# Fitting an antibody to a glutaredoxin family protein

The site on this target, a glutaredoxin family protein from Bacillota, posed a problem of mixed chemistry. Aliphatic side chains lay among histidines, charged groups and exposed loop backbone, so a binder had to cover greasy surface while providing partners for the polar groups it cut off from water.

Target sequence: MKKITIYIRDNCIHCHHAKSWLTENSVNFEEKNISSNKEYLEELETQKINGVPYTIWTDDTTNTNGAILGFNPMKFKKEFT

Starting antibody Fv: VH: EVQLVESGGGLIQPGGSLRLSCVVSGFSFLFSDDSWIRQAPGKGLEWVSVIYDFGLIAYADSVKGRFTISRDSSQNTLYLQMNSLRAEDTAVYYCARDTVEVSAWGQGTLVTVSS VL: DIQMTQSPSPLSASVGDRVTITCQASQDISIYLNWYQQKPGKAPKLLIHDASTLRAGVPSRFSGSGSGTDFTFTISSLQPEDIATYYCQQLSLTSSTFGGGTKVEIK

In silico complex, binder last:
């Protein structure tokens, strides 16, 4: 089972659409809003990630992981459905 | 303090080209959407273009194919290349930057397209 | 592009009045709407994003509401420093549009 986390910020139209896509497709996810918690911003800076939405997933069953920068419906569909 | 300074405006004939620059100084976060917005004299605001922090670019229909937004993150500078200029492009052009902590606009630079 | 119809324009009110400005979108834009204040000779300032969320430092007398196609901006008690032109802005994945603006004047 994939554990999915999405980093977002306030005033971000692509963040809103990515979250809506995940919800509409019944994909469970954890949301980390960098506008409301500086620790989440620091997590992205440590990873050298420069933009949001940023969606990461881990799969402990297969010991694999991945990430998608921005909202791309085709990538989201391929990865999370 | 975040400051945005536009330059490159001026008087140009229809069909001409101009390149606008917007230099951002002060503290700069990487999570920024950068935009150009224009305002014709005595008129309202008109969105022109945006480059999102993750790299996607969008344009208003009125400028597609004629204007190109770009930025140089190493120089913290936003650009607008304007080609095939028309009289209706006459406006004050503002750059704007949204970050996690700041939403800031420059002072504007005037572009006048007239024969 | 999505059309934004903003009203009234202009608007005249007295200090202390409740001021209401509306924007109507030509199609459903969910909550993806901003409100800006522009004072004469100045660049615009973002007051509200996502229809109703005040930016930090914006006085609480400003508020926004609405979703879909109909949006409202309210100043609960007009102050002299609120003389400005107010704009709504819709945001979509591939475009943005401003309303025509509402100039607020003190009687």
């Amino acid at each position: 089972m994939k554990k999915i986390t999405i980093y977002i910020r306030d005033n971000c139209i692509h963040c809103h659409h990515a979250k809506s896509w995940l919800t509409e497709n019944s994909v469970n996810f954890e949301e980390k809003n960098i506008s409301s918690n500086k620790e989440y911003l620091e997590e992205l800076e440590t990873q050298k990630i420069n933009g949001v939405p940023y969606t990461i997933w881990t799969d402990d069953t297969t010991n694999t992981n991945g990430a998608i920068l921005g909202f791309n419906p085709m990538k989201f569909k391929k990865e999370f459905t | 303090e975040v400051q945005l300074v536009e330059s490159g405006g001026g008087l140009i004939q229809p069909g001409g080209s101009l390149r606008l620059s917007c230099v951002v100084s002060g503290f700069s976060f990487l999570f920024s959407d950068d935009s150009w917005i224009r305002q014709a004299p005595g008129k309202g605001l008109e969105w022109v273009s945006v480059i999102y922090d993750f790299g996607l670019i969008a344009y208003a229909d009125s400028v597609k194919g004629r204007f190109t937004i770009s930025r140089d993150s190493s120089q913290n500078t936003l650009y607008l290349q304007m080609n095939s200029l028309r009289a209706e492009d006459t406006a004050v052009y503002y750059c704007a930057r949204d970050t996690v902590e700041v939403s800031a606009w420059g002072q504007g630079t005037l572009v006048t397209v007239s024969s | 592009d999505i059309q934004m119809t903003q009203s009234p324009s202009p608007l005249s009110a007295s200090v202390g009045d409740r001021v209401t400005i509306t924007c109507q979108a030509s199609q459903d834009i969910s909550i993806y709407l901003n409100w800006y204040q522009q004072k004469p000779g100045k660049a615009p300032k973002l007051l509200i994003h996502d229809a109703s969320t005040l930016r930090a430092g914006v006085p609480s007398r400003f508020s926004g509401s609405g979703s879909g196609t109909d949006f409202t901006f309210t100043i609960s008690s007009l102050q002299p420093e609120d003389i400005a032109t107010y704009y709504c802005q819709q945001l979509s994945l591939t475009s943005s549009t401003f309303g025509g603006g509402t100039k607020v004047e003190i009687k």

All structures and binding effects were computed rather than measured. Numbering runs sequentially along each chain and follows no antibody scheme.

In the starting model, the heavy chain reached target R9, I13, H14, I34, L41 and L44, the loop from I49 to P53, and L69 and G70. The light chain faced target D10 and N11 and the helix bearing I13, H14, H16 and H17. Each trial made substitutions in the parent, meaning the best design up to that point.

## CDR-H2 and the histidine-rich helix

Trial 1 combined heavy-chain Y52H and L56E. Y52 had rested against target I13 and H14, while L56 only grazed H14. Compared with the parent, the variant showed a large predicted gain in affinity, and both substitutions were carried forward.

H52 and E56 both lay against target H14. Nearby, heavy-chain F54 traded target H14 and P53 for G51 and V52, and heavy-chain D53 added packing against V52, although light-chain L93 lost its backbone hydrogen bond to H14. A smaller ring and a polar neighbour may have suited the histidine and let CDR-H2 settle onto the target loop, but neither substitution could be credited alone.

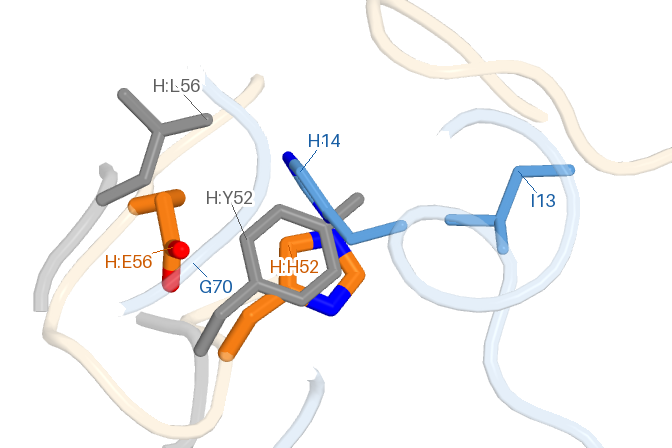
Heavy-chain Y52H and L56E near target I13, H14 and G70, with old side chains gray, new ones orange and target residues blue. These views use one predicted model apiece and draw its polar contacts as dashes; the description keeps to bonds found in a majority of the models.

## The hydrophobic patch and the target arginine

Trial 2 paired heavy-chain F31E with light-chain L93N. F31 had nestled among target I34, L41, L44 and loop residues I49 to V52, and L93 had covered target I13, H14 and H17. The prediction was for greatly reduced binding, and the parent was kept. The variant could not be placed reliably on the target. Putting polar groups into two hydrophobic contacts was probably costly, especially if it meant burying a charge.

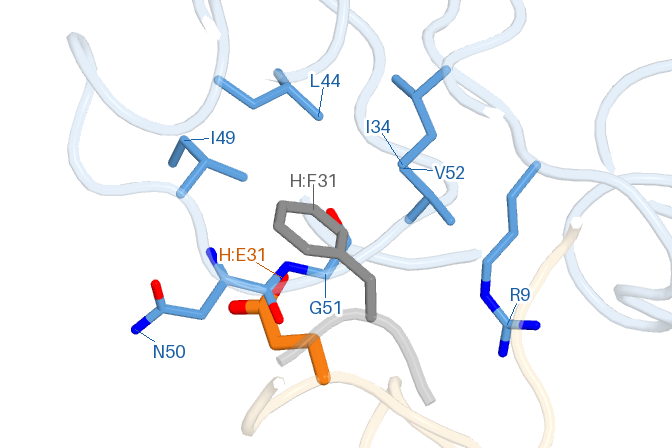
Heavy-chain F31E, overlaid on the parent's pose, among target I34, L44 and I49 to V52.

Trial 3 made the heavy-chain reversion H52Y together with V100L. H52 had touched target H14, and V100 had touched target R9, I34 and S35. The computed change in binding was a decrease, so neither was retained. L100 reached target L41 in place of S35, and Y52 still met H14. Heavy-chain D53 and F54 lost their packing against target V52, and F54 displaced E56 as a contact of H14. Partly undoing the earlier CDR-H2 arrangement may have contributed.

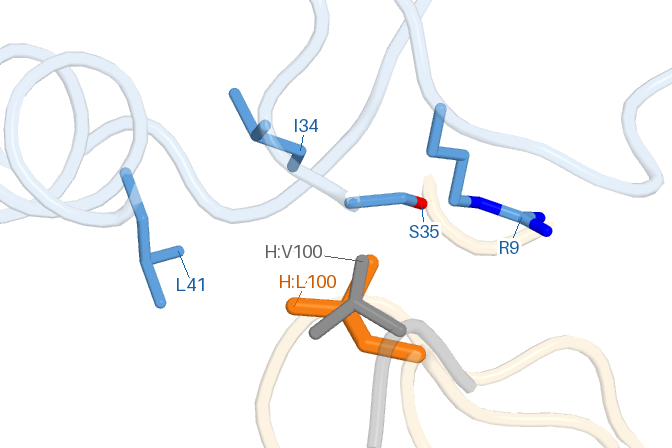
Heavy-chain V100L beside target R9, I34, S35 and L41.

Trial 4 introduced heavy-chain D53P and D98L. D53 had formed a salt bridge with target R9, packed against G51 and V52, and hydrogen-bonded to the V52 backbone. D98 had hydrogen-bonded to target N11. Relative to the parent, this binder showed a large loss of predicted affinity and was dropped. No dependable structure emerged, but neither proline nor leucine could have supplied the polar interactions of a carboxylate.

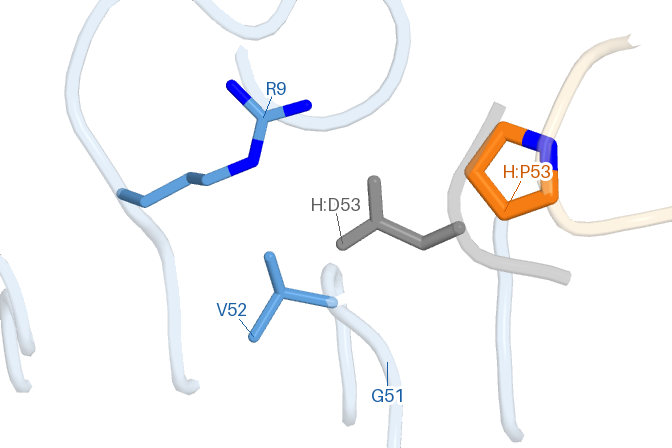
Heavy-chain D53P with target R9, G51 and V52.

## The CDR-H3 rim

Trial 5 tested heavy-chain T99D and E101R. T99 had made no consistent contact, and E101 had only brushed target K38. The pair was predicted to enhance binding and became part of the parent. Neither new residue held a steady contact with the target, so the contacts did not explain the gain.

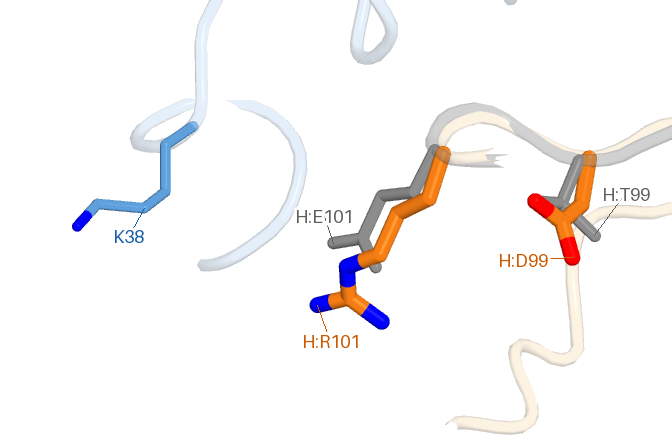
Heavy-chain T99D and E101R, shown with target K38.

## The light-chain face and the heavy-chain loops

Trial 6 made light-chain L91F and L93W. L91 had scarcely reached target I13, whereas L93 had lain across I13, H14 and H17. The modelled change in binding was a large decrease, and the parent stood. F91 packed against target I13 and H16, but W93 kept only a glancing contact with H17. Light-chain D50 also lost its hydrogen bond to target H16, and heavy-chain F31 lost target V52. Two added rings may have been too bulky to seat against the helix.

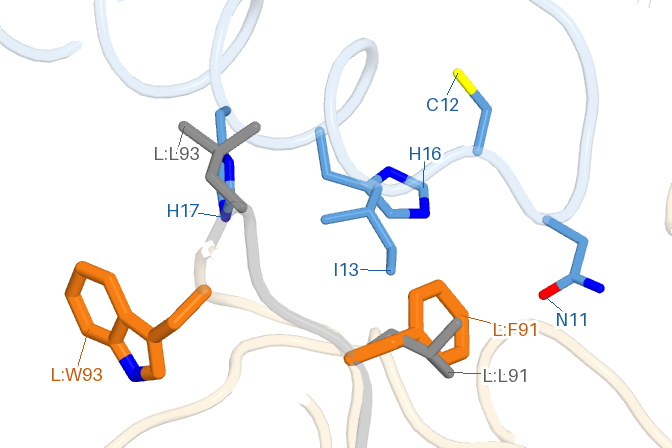
Light-chain L91F and L93W near target I13, H16 and H17, with the parent overlaid on the variant's pose.

Trial 7 combined heavy-chain D53G with light-chain H49D. D53 had linked target R9 to the V52 backbone, and the framework residue H49 had leaned on target D10 and N11. Against the parent, the variant showed a large predicted loss of affinity and was discarded. Its pose was uncertain. Glycine removed the partner for target R9, and the new aspartate may have repelled target D10.

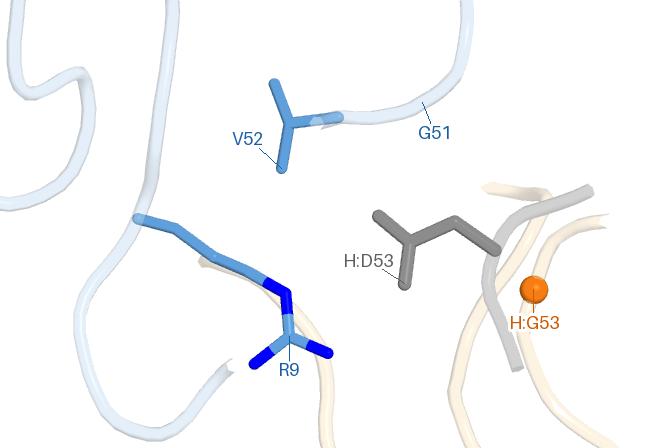
Heavy-chain D53G with target R9, G51 and V52.

Trial 8 brought in heavy-chain F31K and D98S. F31 had occupied the hydrophobic patch, and D98 had packed against and hydrogen-bonded to target N11. The prediction was for much weaker binding, with no trustworthy pose, and the parent was retained. Both charges had now fared badly at heavy-chain position 31, which suggested a need for a nonpolar side chain, although each had come with a second substitution.

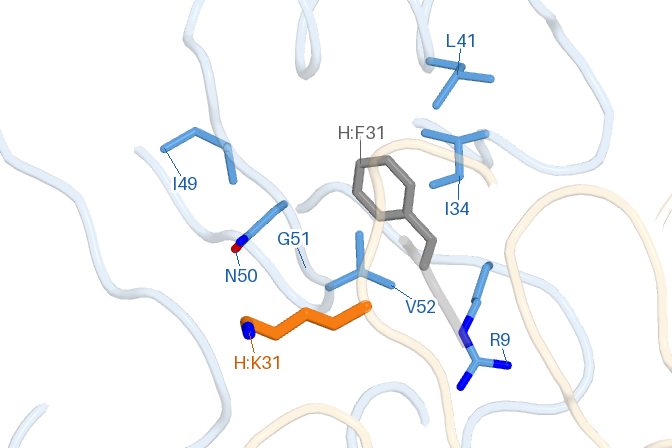
Heavy-chain F31K among target I34, L41 and I49 to V52.

Trial 9 joined heavy-chain D53N to light-chain L93F, changing the partner of target R9 and the leucine on target I13, H14 and H17. The computed effect on binding was a large decrease, and neither was kept. The complex could not be modelled with confidence. Asparagine preserves roughly the shape of aspartate without its charge, so the salt bridge may have mattered, but the larger ring at the helix could also have been responsible.

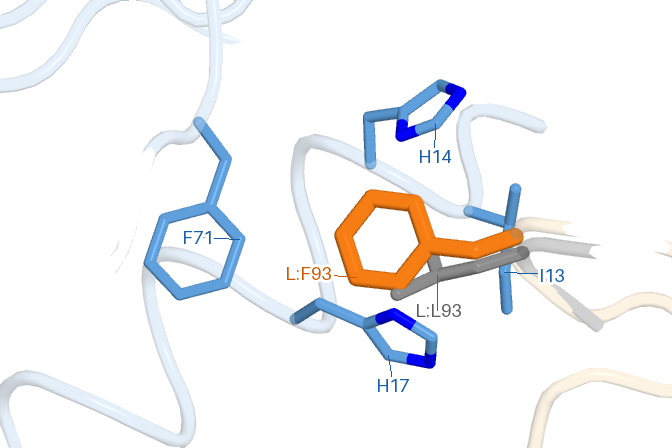
Light-chain L93F near target I13, H14, H17 and F71.

Trial 10 paired heavy-chain F31L with light-chain Y32Q. F31 had spanned the hydrophobic patch and adjoining loop, and Y32 had rested on target I13 and H16. Compared with the parent, this binder showed a large loss of predicted affinity and was set aside.

Q32 preserved the tyrosine's contacts, but L31 gave up the ring's packing and made only a backbone-to-backbone hydrogen bond with target N50. Heavy-chain F29 and L30 picked up target E45 and L41, respectively, while light-chain D50 lost its bond to target H16 and lay near D10. Hydrophobicity alone seemed insufficient at heavy-chain position 31, where leucine lacked the ring's reach and flat face.

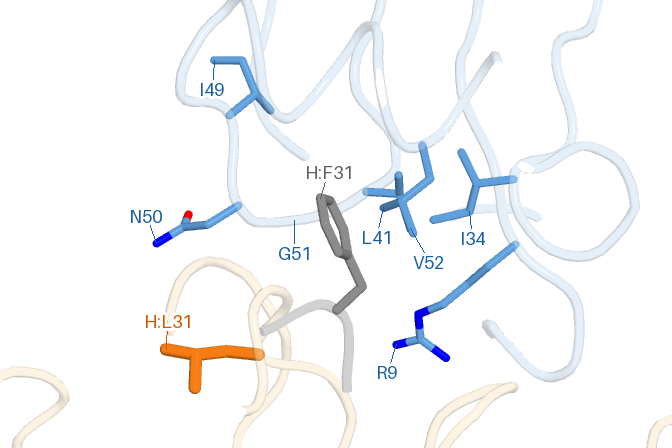
Heavy-chain F31L with target I34, L41 and I49 to V52.

Trial 11 made light-chain D50H and L93F. D50 had hydrogen-bonded to target H16, and L93 had fitted against I13, H14 and H17. The pair was predicted to reduce binding sharply, leaving the parent in place. H50 only skimmed target N11 and C12, and F93 hardly reached H17. Like tryptophan, phenylalanine apparently failed to reproduce leucine's fit, though the lost hydrogen bond may also have counted.

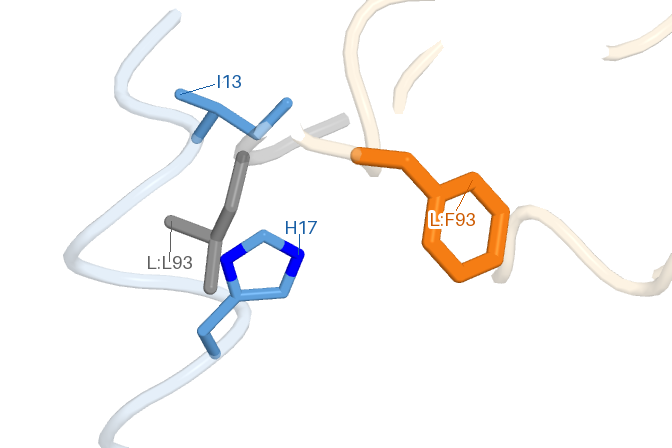
Light-chain L93F near target I13 and H17, with the parent overlaid on the variant's pose.

Trial 12 combined heavy-chain F31L and H52Y, at the residues touching the hydrophobic patch and target H14. The modelled change in binding was a large decrease, and the variant was dropped. L31 contacted only target N50. Y52 met target I13 and H14, while heavy-chain D53 again lost its packing against V52. Leucine had now left the patch alongside two different substitutions, strengthening the case for phenylalanine.

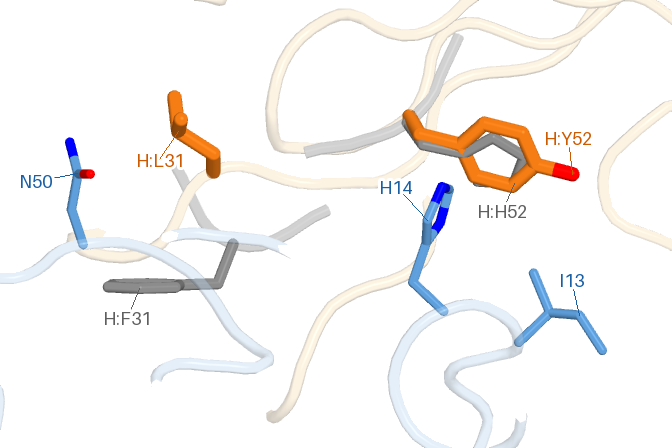
Heavy-chain F31L and H52Y with target I13, H14 and N50, the parent overlaid on the variant's pose.

Trial 13 tested heavy-chain D53Y with light-chain Y32H. D53 had engaged target R9, G51 and V52, and Y32 had covered target I13 and H16. Relative to the parent, the variant showed a large predicted loss of affinity and was not kept. No reliable pose was found. Every replacement of D53 had removed its charge and accompanied a steep decline, pointing to the carboxylate, although none had been tested alone.

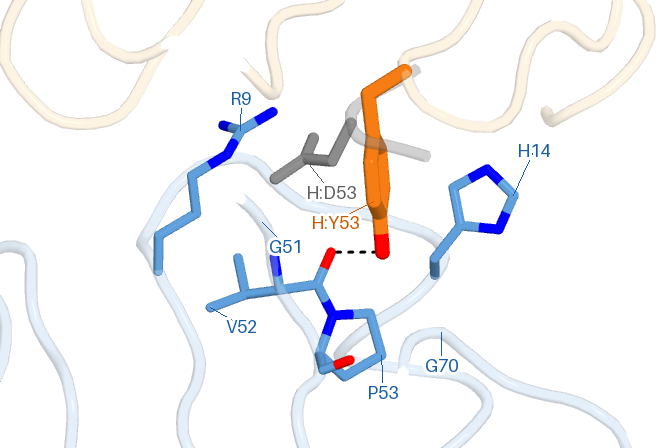
Heavy-chain D53Y among target R9, H14, G51, V52, P53 and G70.

## CDR-H2 beside the target glycines

Trial 14 introduced heavy-chain F54R and light-chain T53K. F54 had lain over target G51, V52, L69 and G70, while T53 had made no lasting contact. The prediction was for greatly reduced binding, and the parent remained. The pose was unresolved, but a charged arginine plausibly made a poor cover for glycine backbone and aliphatic side chains.

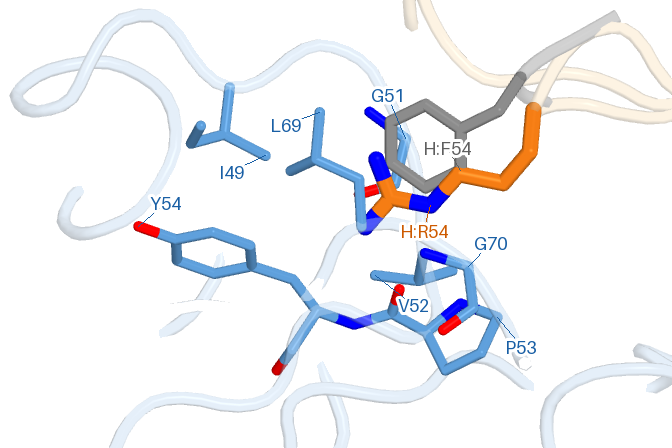
Heavy-chain F54R, overlaid on the parent's pose, near target G51, V52, P53, L69 and G70.

Trial 15 paired heavy-chain F54V with light-chain N34T. F54 had covered that same surface, and N34 had lightly touched target N11. The computed change in binding was a decrease, so neither was carried forward. Both new residues kept their predecessors' contacts, but heavy-chain D53 lost its packing against target V52. Valine may have preserved the nonpolar character while covering less area, consistent with a milder loss than in the arginine variant.

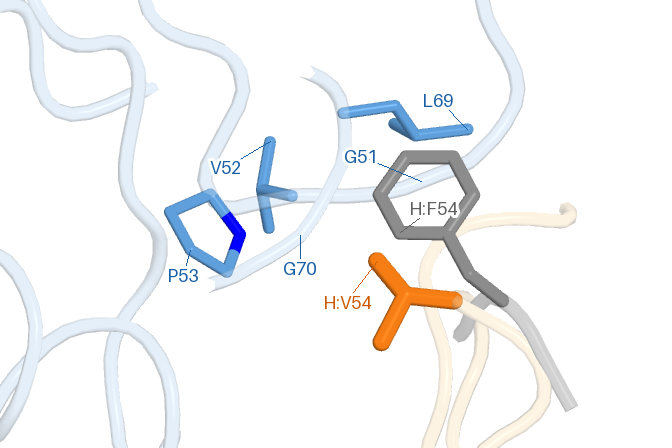
Heavy-chain F54V with target G51, V52, P53, L69 and G70.

## The light chain along the helix and preceding loop

Trial 16 combined heavy-chain S32G with light-chain Y32N. The serine had just grazed target R9, and the tyrosine had packed against target I13 and H16. Compared with the parent, this binder showed a predicted gain in affinity and became the new parent.

Light-chain N32 kept both helix contacts, and light-chain N34 gained a hydrogen bond to target N11. Light-chain D50 exchanged its bond to target H16 for one to the N11 backbone, despite approaching the like-charged D10. The shorter side chain may have let the light chain settle against this loop, though the glycine's contribution could not be separated.

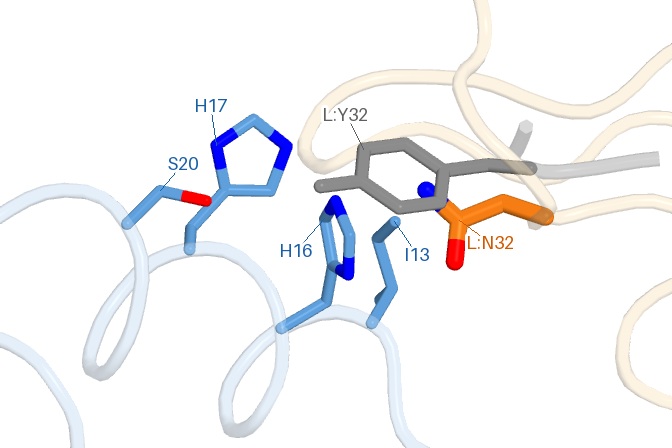
Light-chain Y32N beside target I13, H16, H17 and S20.

Trial 17 made light-chain D50H and L93Y. D50 had bonded to the target N11 backbone near D10, and L93 had packed against target I13, H14 and H17. The pair was predicted to weaken binding greatly and was rejected. No credible pose was available. Any relief of charge repulsion was presumably outweighed by the loss of the aspartate's hydrogen bond, another aromatic ring at position 93, or both.

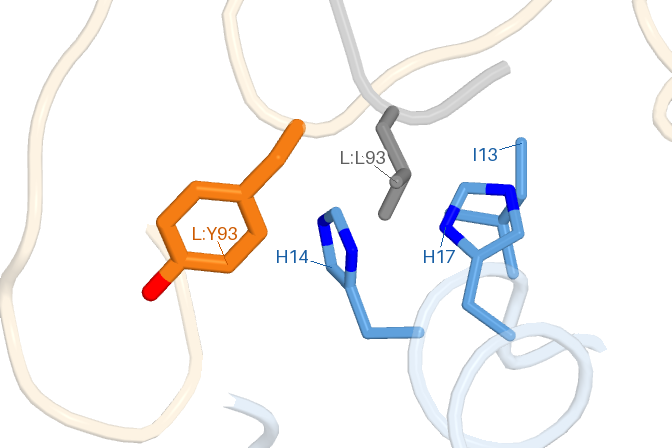
Light-chain L93Y with target I13, H14 and H17.

## The whole interface

The best design came from trial 16 and was predicted to bind far better than the start. It carried heavy-chain S32G, Y52H, L56E, T99D and E101R, together with light-chain Y32N, and its interface was modelled with confidence.

Final sequence: VH: EVQLVESGGGLIQPGGSLRLSCVVSGFSFLFGDDSWIRQAPGKGLEWVSVIHDFGEIAYADSVKGRFTISRDSSQNTLYLQMNSLRAEDTAVYYCARDDVRVSAWGQGTLVTVSS VL: DIQMTQSPSPLSASVGDRVTITCQASQDISINLNWYQQKPGKAPKLLIHDASTLRAGVPSRFSGSGSGTDFTFTISSLQPEDIATYYCQQLSLTSSTFGGGTKVEIK

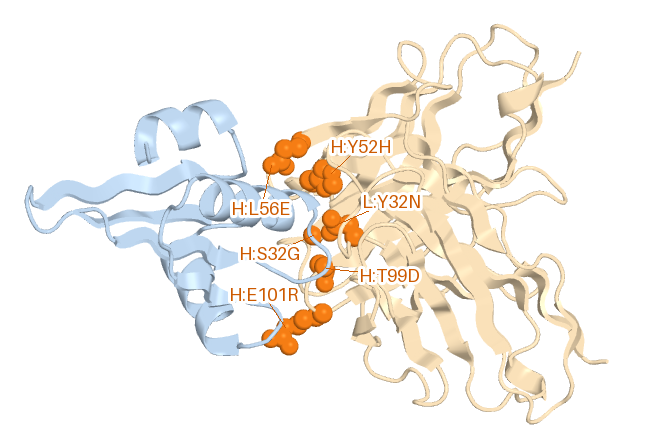
The final complex, with the target pale blue, the binder pale orange and side chains that differ from the start as orange spheres.

Because substitutions came in pairs, the preferences at single positions remained inferences. On the heavy chain, the predictions favored phenylalanine at 31 for the patch around target I34, L41, L44 and I49, and another at 54 over target G51, V52, L69 and G70. They favored aspartate at 53, which bonded to the target V52 backbone and shared target R9 with heavy-chain D33. Histidine at 52 with glutamate at 56 suited target H14. The benefit of heavy-chain D99 and R101 stayed unexplained, particularly as R101 ended near the like-charged target K38.

On the light chain, the predictions favored leucine at 93 against the helix, while a small asparagine sufficed at 32. Target N11 was best served by short polar partners: light-chain N34 and D50, and heavy-chain D98. The changes to avoid, on these predictions, were charged or smaller residues at heavy-chain 31 and 54, removal of the carboxylate at heavy-chain 53, and aromatic rings or asparagine at light-chain 93.